Interviewer: The target is ICEBs1 excisionase from Listeria: MKFLNAKEVAGLMGISVSGAYDIIRKLNAELVQKGYRVKSGKVNELYFKKVYGFTDLGEEEHHELRANA

The starting antibody Fv, numbered sequentially along each chain, is: VH: EVQLVESGPALVKPTQTLTLTCSFSGFSLSTGYIAISWIRQPPGKALEWLALIDILGPPDYITYSSSLKTRLTISKDTSKSQVVLTMTNMDPVDTATYYCARKFVDEDDDHDRLDLWGRGTLVTVSS VL: QPVLTQPPSASGTPGQRVTISCSGSSSNIGANSVSWYQQVPGTAPKLLIYGNNNRPSGVPDRFSGSKSATSASLAISGLQSEDEADYYCAAEDDSYNDRTVFGGGTKLTVL

In silico complex, binder last:
Amino acid sequence: MKFLNAKEVAGLMGISVSGAYDIIRKLNAELVQKGYRVKSGKVNELYFKKVYGFTDLGEEEHHELRANA
Amino acid sequence: EVQLVESGPALVKPTQTLTLTCSFSGFSLSTGYIAISWIRQPPGKALEWLALIDILGPPDYITYSSSLKTRLTISKDTSKSQVVLTMTNMDPVDTATYYCARKFVDEDDDHDRLDLWGRGTLVTVSS
Amino acid sequence: QPVLTQPPSASGTPGQRVTISCSGSSSNIGANSVSWYQQVPGTAPKLLIYGNNNRPSGVPDRFSGSKSATSASLAISGLQSEDEADYYCAAEDDSYNDRTVFGGGTKLTVL
Repeated sequence: MKFLNAKEVAGLMGISVSGAYDIIRKLNAELVQKGYRVKSGKVNELYFKKVYGFTDLGEEEHHELRANA
Repeated sequence: EVQLVESGPALVKPTQTLTLTCSFSGFSLSTGYIAISWIRQPPGKALEWLALIDILGPPDYITYSSSLKTRLTISKDTSKSQVVLTMTNMDPVDTATYYCARKFVDEDDDHDRLDLWGRGTLVTVSS
Repeated sequence: QPVLTQPPSASGTPGQRVTISCSGSSSNIGANSVSWYQQVPGTAPKLLIYGNNNRPSGVPDRFSGSKSATSASLAISGLQSEDEADYYCAAEDDSYNDRTVFGGGTKLTVL
């Protein structure tokens, strides 16, 4: 299982590191509610990419679209 | 200077509830994630992790030792720069030095660490 | 019992190199980085090594760490009398959210 740190999230989203931590906290709260494992200060790469539309072509049953942030 | 200080009773009776406070000060804006963990150490024995709370929320993030979670409650008051741990139904085997420590995760890497520790507070549970 | 296994004691003479081992599993050391803590008797633990081999500011370069598979090692070169302390390894364990697991500690005696 691969995790993104705050700097990696900031780079992918084009936002500040402070903003990246806000995203990480929100997504980890969602994952905990779903019964998934989390690591504080980092986010599951697959979940992040799914929620924000950063998926490789052919990985899903439908293409993921880039989310407006 | 960055500091953590534990406070609470030195002596509790069996079945009583222990309340410990971790006061944190001098936390400059760091380039990383910060949480407070509680760790205990029975006399002459190893360190045991108890709980963690994210102090930078919202949303709040809290996790507990699985074996102790029914007895533990952790909370924060960021306006007072305090984290509080409550442990119910104390028993003589819970006699230990209780530490609070800062968990830090750098924005540039994914290596978490307990980079700052309080000096600890000894809690003795009488018979 | 501690989740990570360390020898209960180690010893050396001043100037020698000493290593302290730490054995874990795929869910902790195998998946996550290792940190080491020094505890001088009567004091709180202090971070000595993080990220397997990184020294925080103020830790002498004679302290080094390594990790291979599910095991880790702390090395102390140029042993000094002030190094007499308990040493604990730690790692997160992926079995639970943000759970830190510790070794049982190694008491280092400088002869």

Designer: All structures and binding changes here are computed predictions, not laboratory measurements.

Interviewer: Does heavy-chain V to F at position 105, in CDR-H3, make the association less stable?

Designer: No, it is predicted to become more stable. Valine only grazes target Y21, S40 and K42, whereas phenylalanine packs against G41 and K42, probably because its ring reaches farther toward that loop. This mutant becomes the parent sequence.

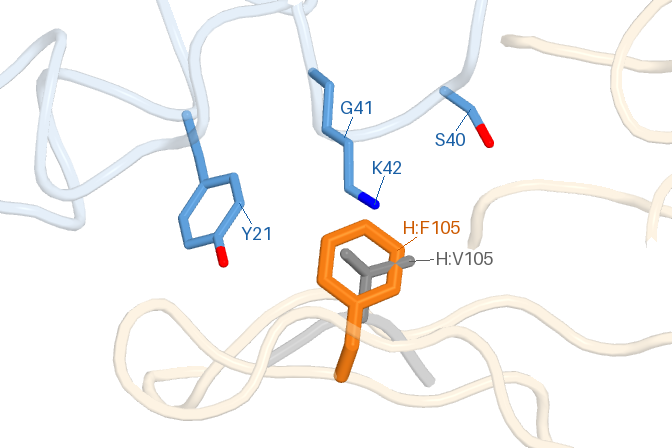
Heavy-chain V to F at position 105 near target Y21, S40, G41 and K42, with the old side chain gray, the new orange and the target blue. Each close-up shows one of several predicted models, with close polar atoms joined by dashes; the discussion ignores those that don't recur across predictions.

Interviewer: Stronger, weaker or no change: heavy-chain Y to R at position 33, in CDR-H1, with light-chain E to D at position 92, in CDR-L3?

Designer: A much weaker predicted binder. Y33 lies against target Y21, S40 and G41 and hydrogen-bonds to S40, while E92 has no lasting contact. The mutant has no reliable placement, so its contacts cannot explain the loss.

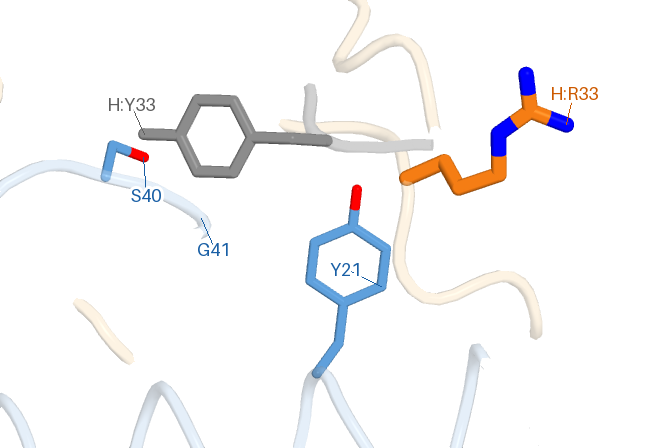
Heavy-chain Y to R at position 33 near target Y21, S40 and G41.

Interviewer: What is the impact of heavy-chain Y to R at position 33 alone?

Designer: Predicted binding strength falls sharply. Arginine keeps the packing on target Y21 but gives up S40 and G41, and CDR-H3 loses contacts with K7 and K42. In this setting, a flexible, charged side chain seems a poor substitute for the ring.

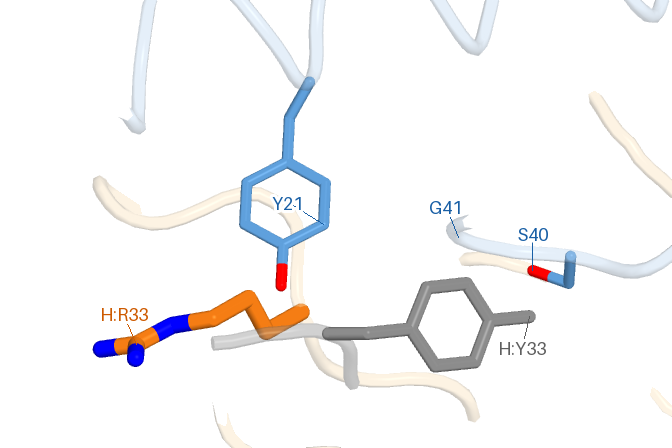
Heavy-chain Y to R at position 33, alone, near target Y21, S40 and G41.

Interviewer: Does heavy-chain D to G at position 108, in CDR-H3, destabilize the association?

Designer: Yes, the modelled association is less stable. Aspartate forms a salt bridge with target K7, which glycine cannot. Neighboring contacts with K7 and K42 also go, perhaps because glycine loosens the loop.

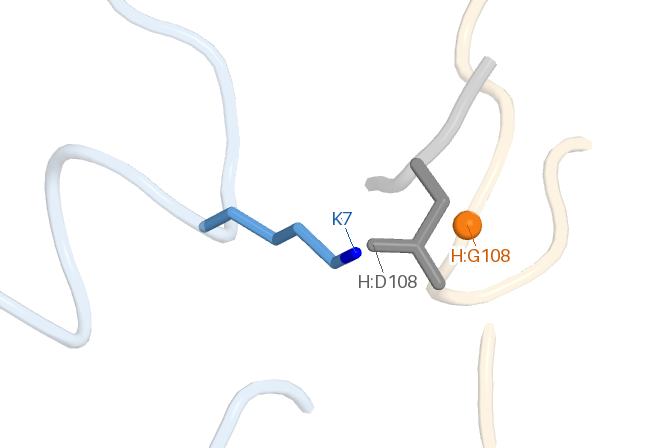
Heavy-chain D to G at position 108 near target K7.

Interviewer: How would you sort heavy-chain Y to T at position 61, in CDR-H2, with K to R at position 103, in CDR-H3?

Designer: As a weaker predicted binder. Y61 packs against target V38 and S40, whereas the shorter threonine only brushes the surface. Position 103 loses its faint contact with S40. Removing the ring is a plausible cause, but the edits are not separated.

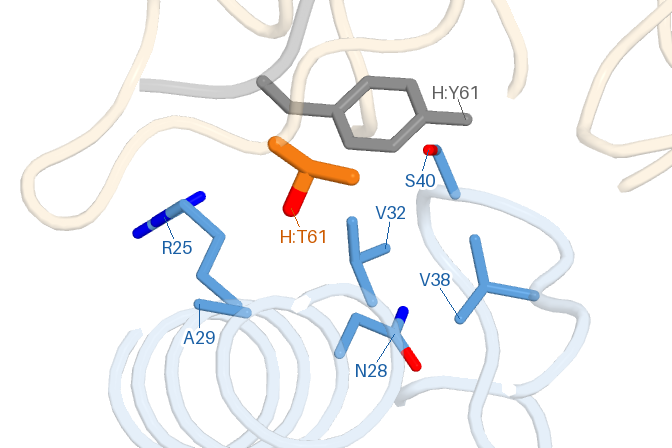
Heavy-chain Y to T at position 61 near target R25, N28, A29, V32, V38 and S40.

Interviewer: What follows from heavy-chain F to I at position 105 with light-chain D to N at position 94, in CDR-L3?

Designer: Computed binding strength drops greatly. Isoleucine loses the packing on target G41 and K42, and neutral asparagine reduces a salt bridge with K39 to a hydrogen bond. Either could contribute.

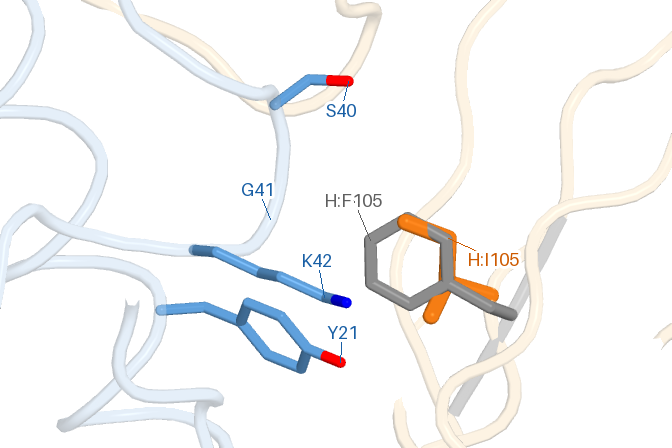
Heavy-chain F to I at position 105 near target Y21, S40, G41 and K42.

Interviewer: Is the association less stable with heavy-chain Y to R at position 33 plus I to V at position 34, both in CDR-H1?

Designer: No, it is predicted to be more stable. Arginine again packs on target Y21, and neither residue at 34 has a steady contact. But the binder repositions: heavy-chain S30 gains a backbone hydrogen bond to target R25, and heavy-chain D54 takes up hydrogen bonding to S40. Since arginine alone fares badly, the smaller valine matters here, perhaps by letting the loop settle differently. Both edits enter the parent sequence.

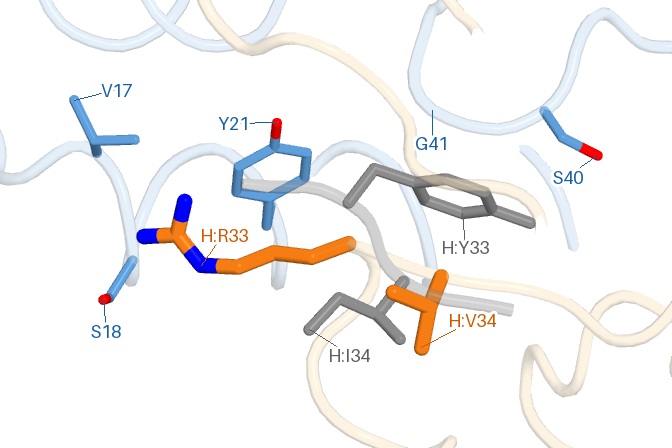
Heavy-chain Y to R at position 33 and I to V at position 34 near target V17, S18, Y21, S40 and G41.

Interviewer: Which bin takes heavy-chain R to Y at position 33 with F to I at position 105?

Designer: Much weaker binder, by prediction. Tyrosine regains target S40 and G41, but the new heavy-chain S30 and D54 contacts vanish. Isoleucine keeps S40 while losing phenylalanine's packing on G41 and backbone hydrogen bond to Y21. The pair appears to undo the new arrangement.

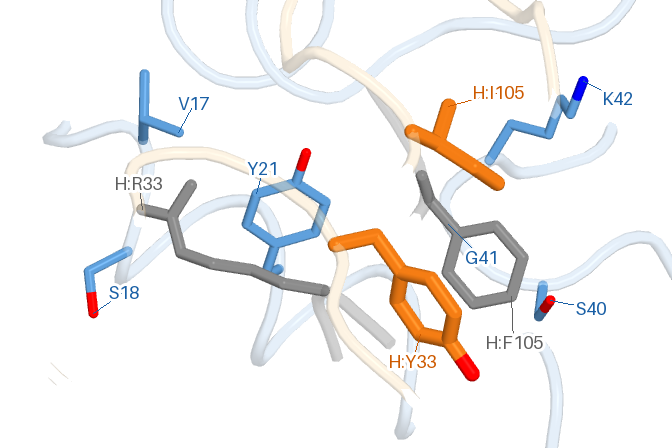
Heavy-chain R to Y at position 33 and F to I at position 105 near target V17, S18, Y21, S40, G41 and K42.

Interviewer: How is binding affected by heavy-chain F to L at position 105 with light-chain D to F at position 98, in CDR-L3?

Designer: Its predicted strength increases. Leucine preserves the contacts with target Y21, S40 and G41. Light-chain F98 trades aspartate's hydrogen bonds to S40 for packing on F3, V38 and K39. Covering that largely nonpolar patch may help, though neither edit is isolated. Both join the parent sequence.

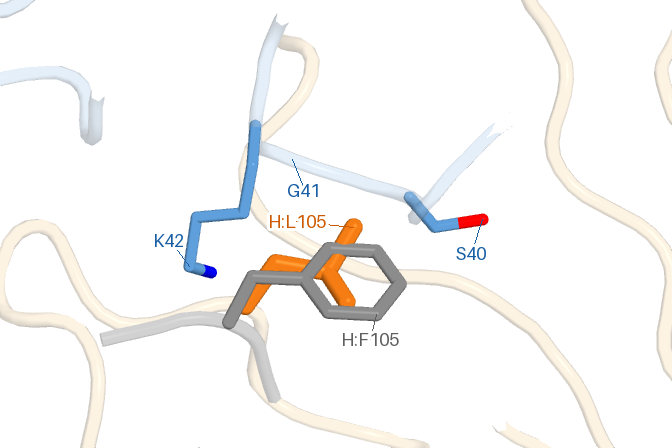
Heavy-chain F to L at position 105 near target S40, G41 and K42.

Interviewer: Does heavy-chain L to A at position 56, in CDR-H2, reduce stability?

Designer: Yes, the predicted association is far less stable. Leucine rests on target R25, N28 and A29, along a helix. The mutant has no dependable pose, but alanine is presumably too short to cover that surface.

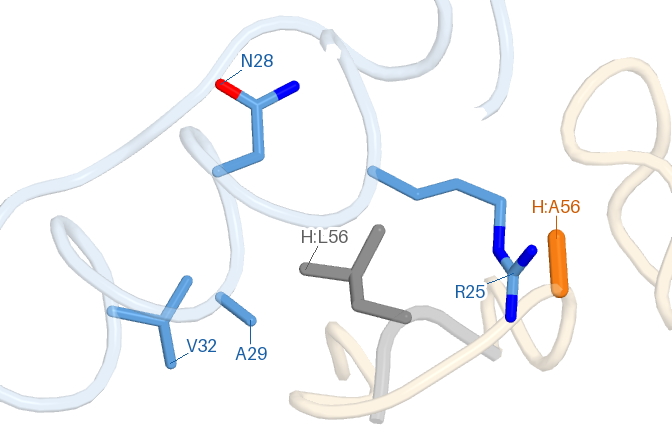
Heavy-chain L to A at position 56, overlaid on the parent pose, near target R25, N28, A29 and V32.

Interviewer: Where do you place heavy-chain R to W at position 33 with D to N at position 109, in CDR-H3?

Designer: Among the much weaker predicted binders. Tryptophan packs broadly on target Y21, R25, S40 and G41 but loses arginine's hydrogen bond to S18, and position 109 leaves its marginal contact with N5. The pose moves, and heavy-chain D54 releases S40. Broader local packing need not improve the whole interface.

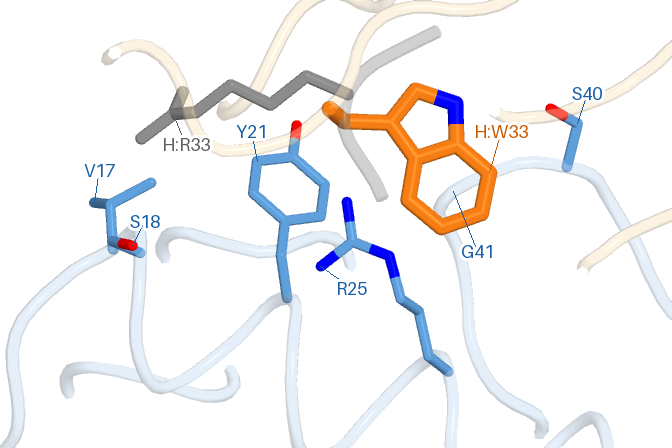
Heavy-chain R to W at position 33 near target V17, S18, Y21, R25, S40 and G41.

Interviewer: What is the effect of heavy-chain E to M at position 107, in CDR-H3, with light-chain F to L at position 98?

Designer: Expected binding strength decreases greatly. E107 packs on target V17 and Y21 and makes backbone hydrogen bonds with K7 and Y21, while F98 covers the F3 patch. No trustworthy pose emerges, so whether the lost charge or the lost ring matters more is unresolved.

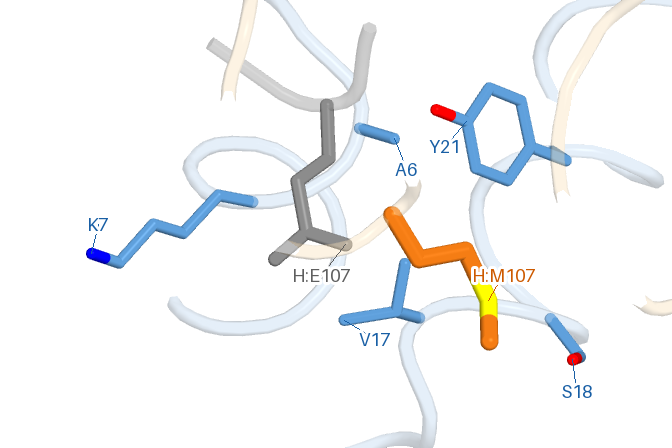
Heavy-chain E to M at position 107, overlaid on the parent pose, near target A6, K7, V17, S18 and Y21.

Interviewer: Does stability fall with heavy-chain G to L at position 32, in CDR-H1, and light-chain E to Q at position 92?

Designer: Yes, steeply in the prediction. G32 just skims target Y21, R25 and G41, as E92 does K39. Leucine might crowd the helix, but without a reliable pose that is conjecture.

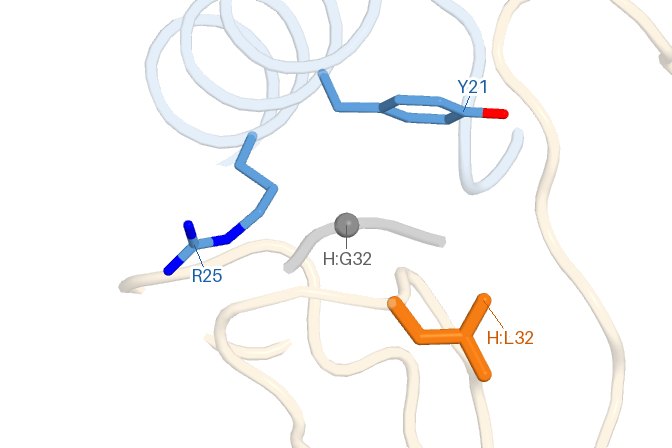
Heavy-chain G to L at position 32, overlaid on the parent pose, near target Y21 and R25.

Interviewer: Stronger, weaker or unchanged for heavy-chain P to Y at position 59, in CDR-H2?

Designer: A weaker modelled binder. Proline packs on target A29, V32 and Q33. Tyrosine adds a hydrogen bond to Q33 but loses V32, and heavy-chain I55 loses its backbone hydrogen bond to R25. Proline's rigidity may hold this loop in shape.

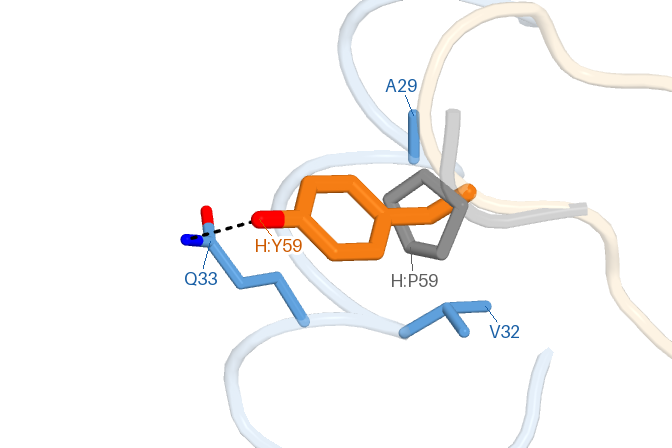
Heavy-chain P to Y at position 59 near target A29, V32 and Q33.

Interviewer: What impact has heavy-chain R to Y at position 33 with P to V at position 59?

Designer: Predicted binding strength decreases sharply. Valine keeps proline's packing partners, yet the heavy-chain I55 bond to target R25 again disappears. Tyrosine packs more widely than arginine but lacks its bond to S18, and heavy-chain D54 stops packing on S40. Either edit may be responsible.

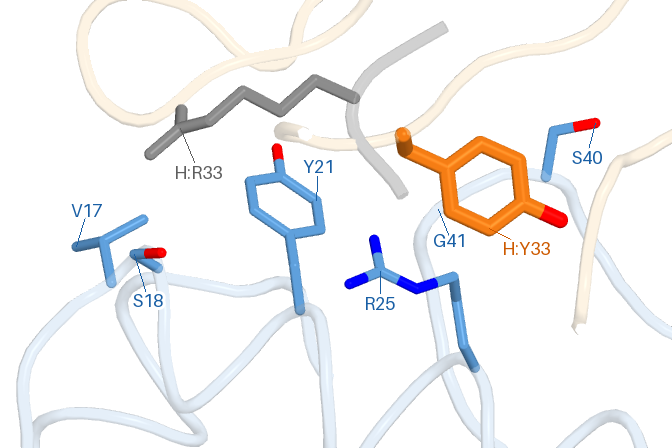
Heavy-chain R to Y at position 33 near target V17, S18, Y21, R25, S40 and G41.

Interviewer: Does light-chain N to S at position 97, in CDR-L3, make the association less stable?

Designer: No, predicted stability is about the same. Serine loses asparagine's packing on target R37 but keeps a hydrogen bond to it, which seems sufficient. The parent sequence retains asparagine.

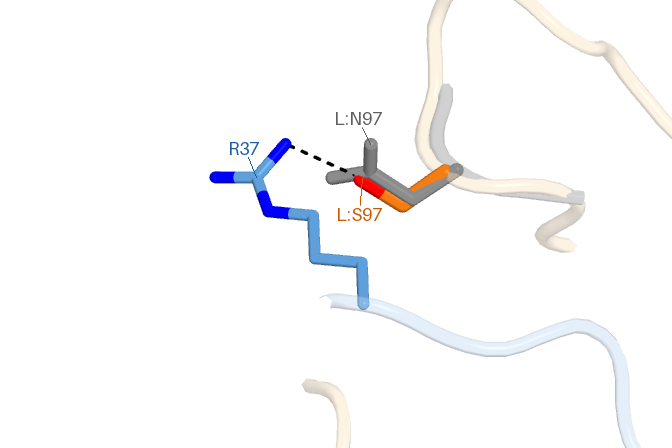
Light-chain N to S at position 97 near target R37.

Interviewer: How do you sort heavy-chain L to F at position 56 with P to L at position 58, both in CDR-H2?

Designer: As a far weaker predicted binder. L56 sits on target R25, N28 and A29, and P58 grazes A29. The mutant cannot be placed with confidence; added bulk or a lost proline could each disturb the fit.

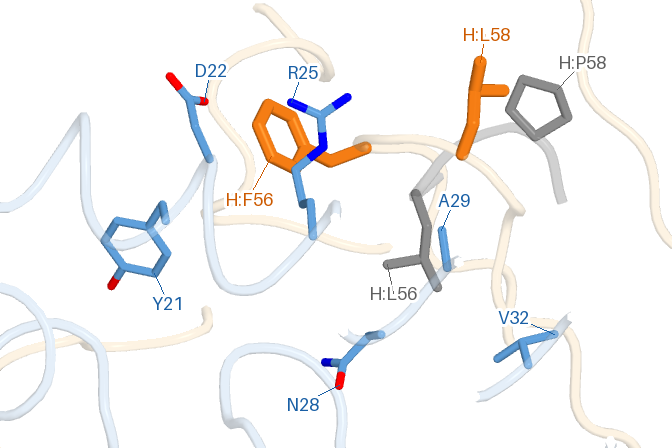
Heavy-chain L to F at position 56 and P to L at position 58, overlaid on the parent pose, near target Y21, D22, R25, N28, A29 and V32.

Interviewer: Which design comes out best?

Designer: The one carrying heavy-chain R33, V34 and L105 and light-chain F98. It has a confidently modelled interface and is predicted to bind far better than the start: VH: EVQLVESGPALVKPTQTLTLTCSFSGFSLSTGRVAISWIRQPPGKALEWLALIDILGPPDYITYSSSLKTRLTISKDTSKSQVVLTMTNMDPVDTATYYCARKFLDEDDDHDRLDLWGRGTLVTVSS VL: QPVLTQPPSASGTPGQRVTISCSGSSSNIGANSVSWYQQVPGTAPKLLIYGNNNRPSGVPDRFSGSKSATSASLAISGLQSEDEADYYCAAEDDSYNFRTVFGGGTKLTVL

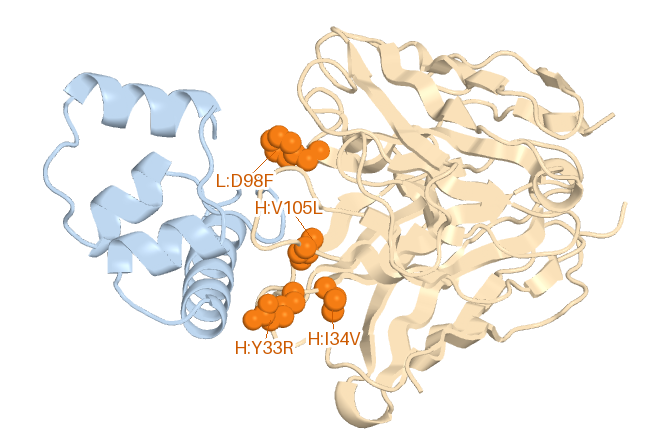
The final complex, target pale blue and binder pale orange, with side chains that differ from the start as orange spheres.

Interviewer: What does this target want from a binder?

Designer: The predictions favor compact nonpolar packing along the target helix from R25 to Q33, supplied by heavy-chain L56 and P59. Around target S18 and Y21, they favor heavy-chain R33, provided V34 accompanies it, with heavy-chain D54 hydrogen-bonding to target S40.

On the target's loops, they favor leucine or phenylalanine at heavy-chain 105 against G41, and aromatic heavy-chain Y61 and light-chain F98 around V38. Acidic heavy-chain E107 and D108 lie by target K7, and heavy-chain D112 pairs with K42. A small polar residue suffices at light-chain 97.

They disfavor shrinking heavy-chain L56, replacing P59 or removing the D108 side chain. Heavy-chain isoleucine at 105, bulk at 32 and a ring at 33 once V34 is present also look unfavorable, though that evidence comes only from paired edits.